Side-chain choices for a nanobody against an HTH iclR-type domain

The target is an HTH iclR-type domain-containing protein from unclassified Candidatus Rokubacteria.

Target sequence: MDDWWGEVEREVLACLEGRRAVPVSDVAKRLGVSESAAASLLALLAGEGKVRICAVERPTSAARRPE

Starting nanobody, numbered sequentially along the chain: QVQLVESGGGLVQAGDSLRLSCAASGRISLIIISAWFRQAPGKEREFVAAIMENARSTYYADSVRGRFTISKDNAKNTVNLRMNSLKSEDTAIYYCAAWDLLSPYSSNYEDFFGYWGQGTQVTVSS

Structure prediction before any mutation:
């Protein structure tokens, strides 16, 4: 039985901590990957029905302060 | 856009160790997951090990867990597979594979890997 992908999925889902929406940047930070990589992993899970994409935005030129 | 070249295969005896390397070039910053697969004659290709971009999240097939170690050297853009306690059933062609941001989605997880090396032969004699 090849369940290695299930291990990947569980690691990503652990970054979502229950019911609150989590920014992609926070998932990327917790996983230690680029935001692009986190977005791709999350999109795959969303296609499998394990993640819901709540919001998107167009980027601005303004720098964001970390919180 | 990503080129993968495996090396390190060869003929060894049961109980020996061997280290495979996979050199990546091209648009390597797009790689999300790197993996090793293997295929023995007359068998389906099977997953061996994978490592995430973070270089610390690792995943193994049950048949190799505890014996094989995948690692990533970001300075050299290489992914390595150290294979200890080799058995005759480890005889196979070993393929390096990469999943990147542009790879299409699929219901088969092997299809996520859009880039493959040519393979390196590992033969374990008893």
């Amino acid at each position: 039985m090849d369940d290695w992908w299930g291990e990947v999925e569980r690691e990503v889902l652990a970054c979502l901590e229950g019911r609150r929406a989590v920014p992609v940047s926070d998932v990327a930070k917790r996983l230690g990957v680029s935001e692009s990589a986190a977005a791709s992993l999350l999109a795959l899970l969303a296609g499998e029905g394990k993640v819901r994409i709540c919001a998107v935005e167009r980027p601005t030129s303004a720098a964001r302060r970390p919180e | 856009q990503v080129q993968l070249v495996e090396s390190g295969g060869g003929l060894v005896q049961a109980g020996d160790s061997l280290r495979l390397s996979c050199a990546a070039s091209g648009r390597i910053s797009l790689i999300i997951i790197s993996a090793w697969f293997r295929q023995a004659p007359g068998k389906e290709r099977e997953f061996v090990a994978a490592i995430m971009e973070n270089a610390r999240s690792t995943y193994y097939a049950d048949s190799v867990r505890g014996r094989f170690t995948i690692s990533k050297d970001n300075a050299k853009n290489t992914v390595n597979l150290r294979m200890n306690s080799l058995k005759s059933e480890d005889t196979a062609i070993y393929y390096c594979a990469a999943w990147d941001l542009l790879s299409p989605y699929s219901s088969n997880y092997e299809d996520f890997f859009g880039y493959w090396g040519q393979g390196t032969q590992v033969t374990v004699s008893s």

Every structure and every effect on binding described here is computed, not measured.

1. The first variant is I32L+Y109H. In the starting binder, which serves as the baseline, I32 in CDR1 rests against target A37 and L41, and Y109 in CDR3 against target W4 and W5. The pair is predicted to be neutral, and the baseline stays. L32 keeps the same partners, while H109 leaves W4, retains W5 and hydrogen-bonds to target W5 and E48. The polar contacts may offset lost packing.

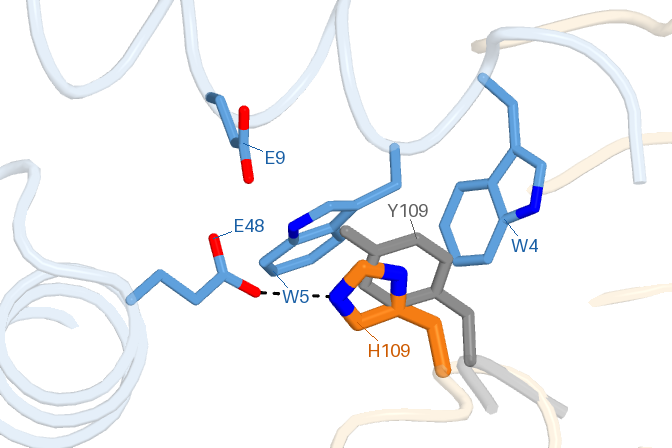
Y109H beside target W4, W5, E9 and E48, with the old side chain gray, the new one orange and target residues blue. Throughout, dashed lines are the polar contacts of just the one model drawn; the discussion ignores those that don't recur across predictions.

2. In Y59V+F112V, two aromatics become valines. Binder Y59 in CDR2 contacts target W4, E7 and V8 and hydrogen-bonds to E11; F112 in CDR3 touches target W5 and L44. Predicted affinity falls sharply. The variant cannot be placed reliably on the target. Lost aromatic surface is a plausible cause, but this pair does not separate the two positions.

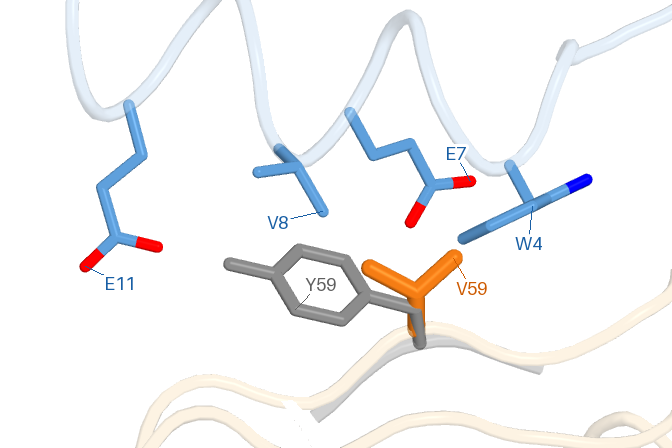
Y59V with target W4, E7, V8 and E11.

3. L101M+F112V changes binder L101, a CDR3 residue touching target S36, and again replaces the ring next to target W5 and L44. Predicted affinity is essentially unchanged, and neither mutation is kept. M101 still meets S36, whereas V112 has no consistent partner. The F112 ring thus seems dispensable, which points to Y59V as the likelier problem in variant 2.

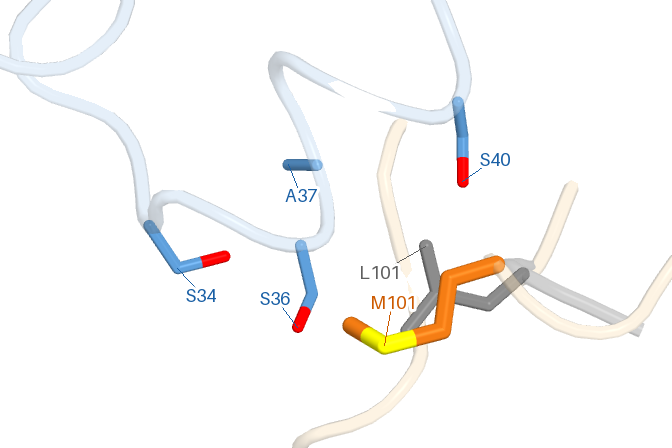
L101M with target S34, S36, A37 and S40.

4. I33Y+Y59N alters binder I33 in CDR1, which touches target W5, and Y59, which spans target W4, E7, V8 and E11. The calculation strongly disfavors the pair and yields no dependable binding geometry. Asparagine is probably too short to replace the tyrosine's contacts, although I33Y may also contribute.

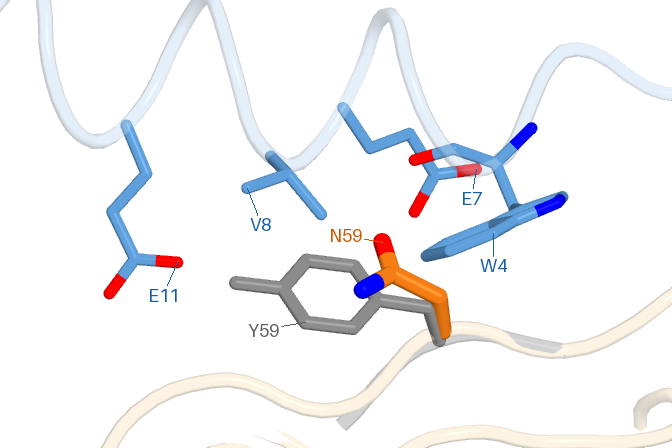
Y59N, overlaid on the baseline pose, with target W4, E7, V8 and E11.

5. Next is R56N+Y59F, both in CDR2. Binder R56 hydrogen-bonds to the backbone of target L31, and Y59 to target E11. Predicted affinity is much lower, and the arrangement of the complex is uncertain. Phenylalanine keeps the ring but lacks the hydroxyl, so the bond to E11 may matter; shortening R56 could also be responsible.

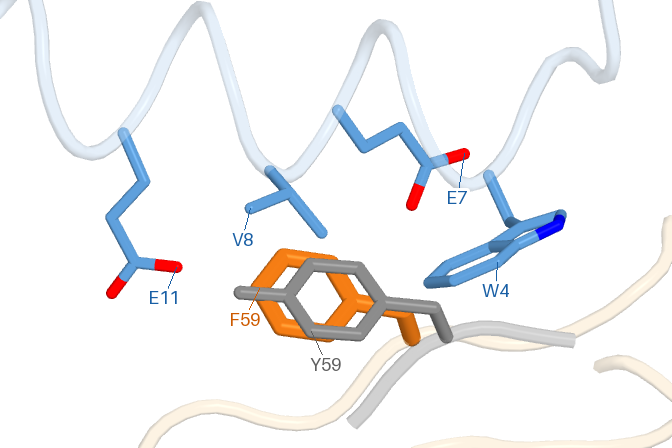
Y59F with target W4, E7, V8 and E11.

6. I33F, on its own, replaces the binder isoleucine that contacts only target W5. It is predicted to be beneficial and becomes the baseline. F33 reaches target W4, W5, V8 and L41, suggesting that the ring fills a hydrophobic hollow between helices that isoleucine leaves partly empty. Nearby contacts also adjust: binder W99, for example, trades target L41 for W4.

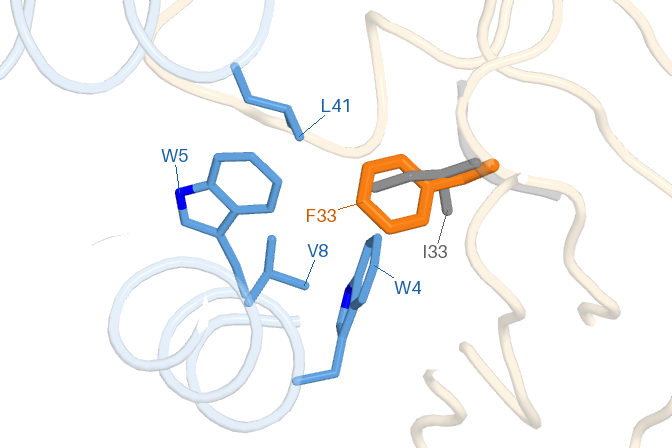
I33F with target W4, W5, V8 and L41.

7. F33M puts a flexible chain in place of the binder ring that meets target W4, W5, V8 and L41. It is expected to reduce affinity greatly, so F33 stays. M33 holds only W4, and binder W99 loses its own contact with that tryptophan. Hydrophobicity alone appears insufficient here without the breadth of the phenyl ring.

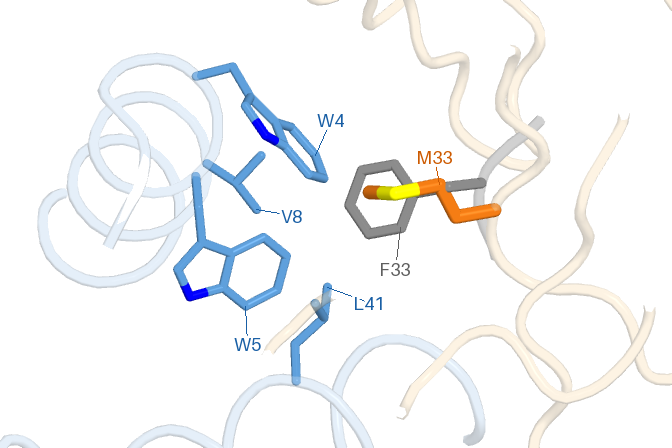
F33M with target W4, W5, V8 and L41.

8. A50L enlarges a CDR2 alanine lying against target W4. The mutation is predicted to be strongly deleterious. L50 still touches W4, but binder F33 and Y59 both lose it. The extra bulk probably crowds the tryptophan away from two aromatic partners, which illustrates how a small residue can serve by leaving room.

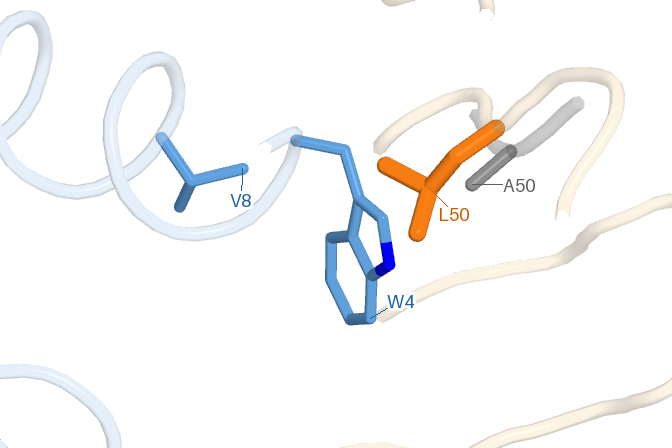
A50L with target W4 and V8.

9. Y59R changes only the binder tyrosine that lies on target W4, E7 and V8 and bonds to E11. Predicted affinity falls steeply, and no trustworthy pose emerges. Arginine might seem a match for the two glutamates, but charge apparently cannot substitute for a rigid ring with a well-placed hydroxyl. Here the loss traces to position 59 alone.

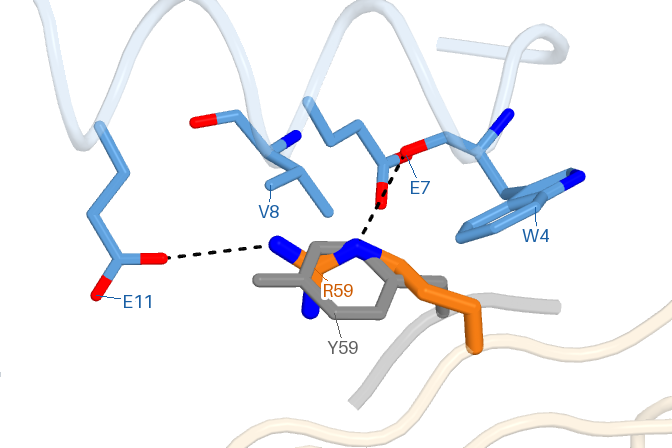
Y59R with target W4, E7, V8 and E11.

10. Y109M replaces a binder tyrosine that, in the current baseline, leans on target W5 and hydrogen-bonds to W5 and E48. The mutation is predicted to be neutral and is not carried forward. M109 keeps the W5 packing without either hydrogen bond. Those bonds seem to add little, perhaps because water can satisfy the same groups.

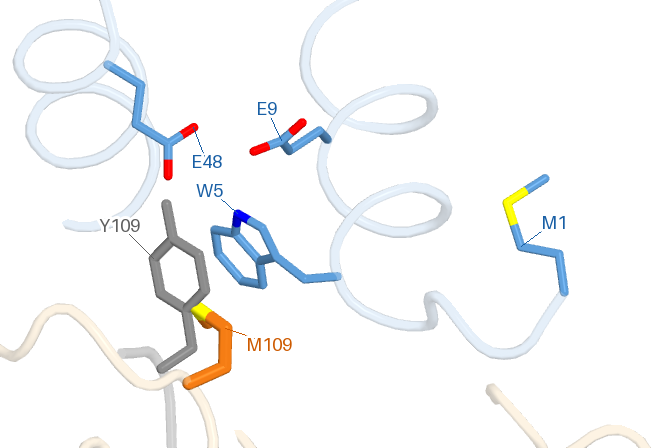
Y109M with target M1, W5, E9 and E48.

11. E53Q+L101E removes a charge from CDR2 and adds one to CDR3. Binder E53 touches target V33 and hydrogen-bonds to the backbone and side chain of S34; L101 contacts target S36 and A37. Predicted affinity rises, and both mutations join the baseline. Q53 loses only the bond to the S34 side chain. E101 stays against S36 and hydrogen-bonds to it and to the A37 backbone, while its own backbone bonds to target S40. A carboxylate plausibly suits the exposed amides and hydroxyls at this helix start, though neither mutation is tested alone.

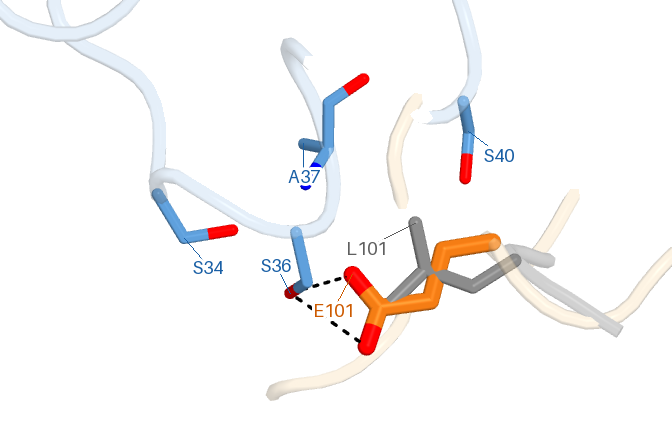
L101E with target S34, S36, A37 and S40.

12. F33W enlarges the binder ring seated among target W4, W5, V8 and L41. It is strongly disfavored by the calculation. W33 retains just W4 and V8, and other contacts vanish, including the bond from binder R56 to target L31. Indole is probably too large for the hollow and shifts the nanobody.

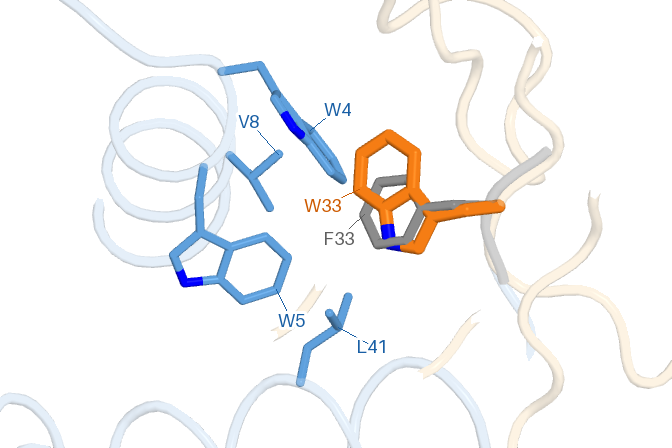
F33W with target W4, W5, V8 and L41.

13. N54S shortens a CDR2 residue that hydrogen-bonds to the backbone of target L31 and sits against G32. Predicted affinity is far lower. Yet S54 keeps both contacts and adds a bond to the G32 backbone, so its own contacts do not explain the result. Elsewhere, binder R56 loses target L31 and binder Y109 loses target M1, which may contribute.

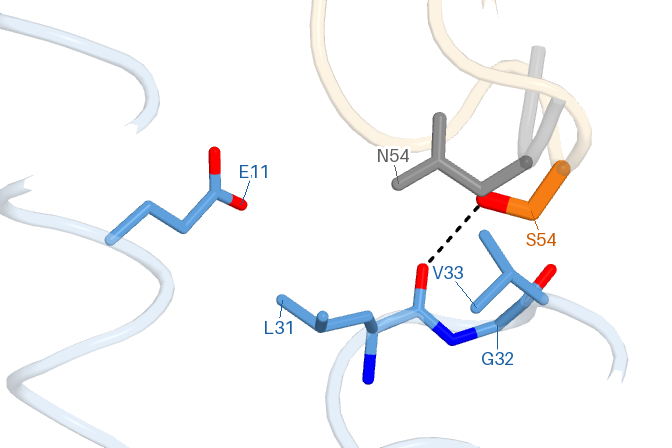
N54S with target E11, L31, G32 and V33.

14. N54E+F112L changes the same binder asparagine at target L31 and G32, along with F112, which now touches only target L44. The pair is expected to reduce affinity substantially. L112 preserves the L44 contact, but E54 merely grazes target G32, V33 and S34, and binder Q53 loses V33 and S34. Glutamate cannot donate a side-chain hydrogen bond as asparagine does, making N54E the likelier, though unproven, cause.

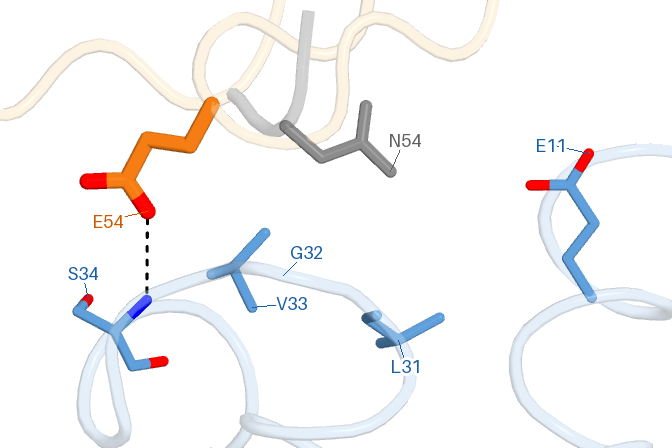
N54E with target E11, L31, G32, V33 and S34.

15. F33A+Y109Q replaces binder F33, which contacts target W4, W5, V8 and L41, and Y109, which contacts target M1, W5 and E48. Predicted affinity falls a long way, leaving no well-defined complex. Since position 109 tolerates other residues in variants 1 and 10, the cavity left by removing the F33 ring is the more probable explanation.

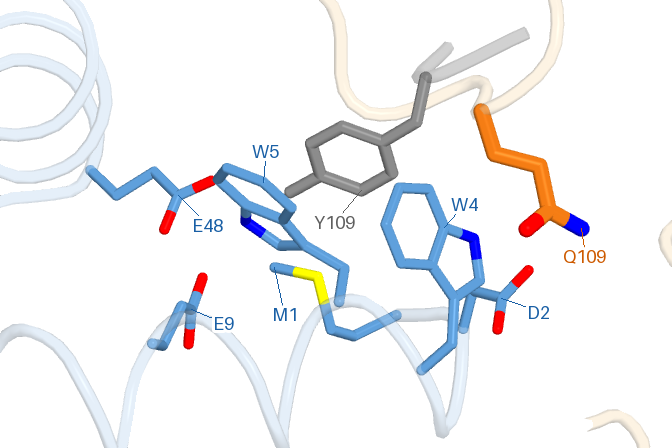
Y109Q, overlaid on the baseline pose, with target M1, W4, W5 and E48.

16. Y59N+F113A changes two binder rings bordering target W4: F113 in CDR3, and Y59, which also meets target E7, V8 and E11. The combination is predicted to be highly deleterious, and its docking is too uncertain to assign contacts. This matches every other variant lacking Y59, so the separate role of F113 remains unknown.

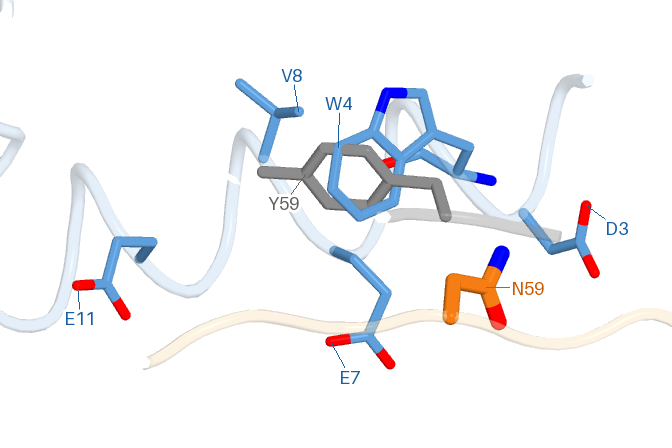
Y59N with target D3, W4, E7, V8 and E11.

The best design overall is I33F+E53Q+L101E. Its predicted affinity is much higher than that of the starting nanobody, and its interface is modelled with moderate confidence.

Final sequence: QVQLVESGGGLVQAGDSLRLSCAASGRISLIIFSAWFRQAPGKEREFVAAIMQNARSTYYADSVRGRFTISKDNAKNTVNLRMNSLKSEDTAIYYCAAWDELSPYSSNYEDFFGYWGQGTQVTVSS

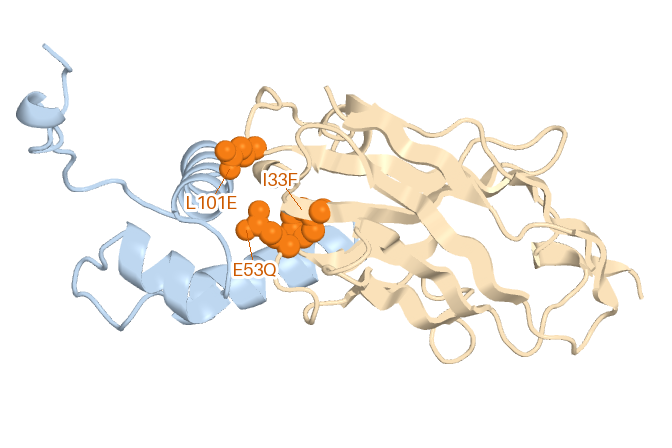
The whole final complex, with the target pale blue, the binder pale orange and the side chains of I33F, E53Q and L101E as orange spheres.

The predictions favor a binder that fits aromatic rings closely around target W4, W5, V8 and L41. Binder position 33 does best with phenylalanine: isoleucine reaches less of this surface, and methionine and tryptophan are strongly disfavored. Position 59 is best left as tyrosine, which combines packing with a hydrogen bond to target E11. Position 50 should stay small, apparently to leave both rings access to target W4.

Along target residues 31 to 40, the predictions favor well-placed polar groups. Binder position 54 prefers asparagine, with serine and probably glutamate to be avoided, and Q53 and E101 are favored as a pair. Binder positions 32, 109 and 112 appear more tolerant, though no substitution tried there brings a predicted gain. The main things to avoid are removing the rings at binder 33 and 59, crowding target W4, and disturbing the CDR2 hydrogen bonds to the target backbone.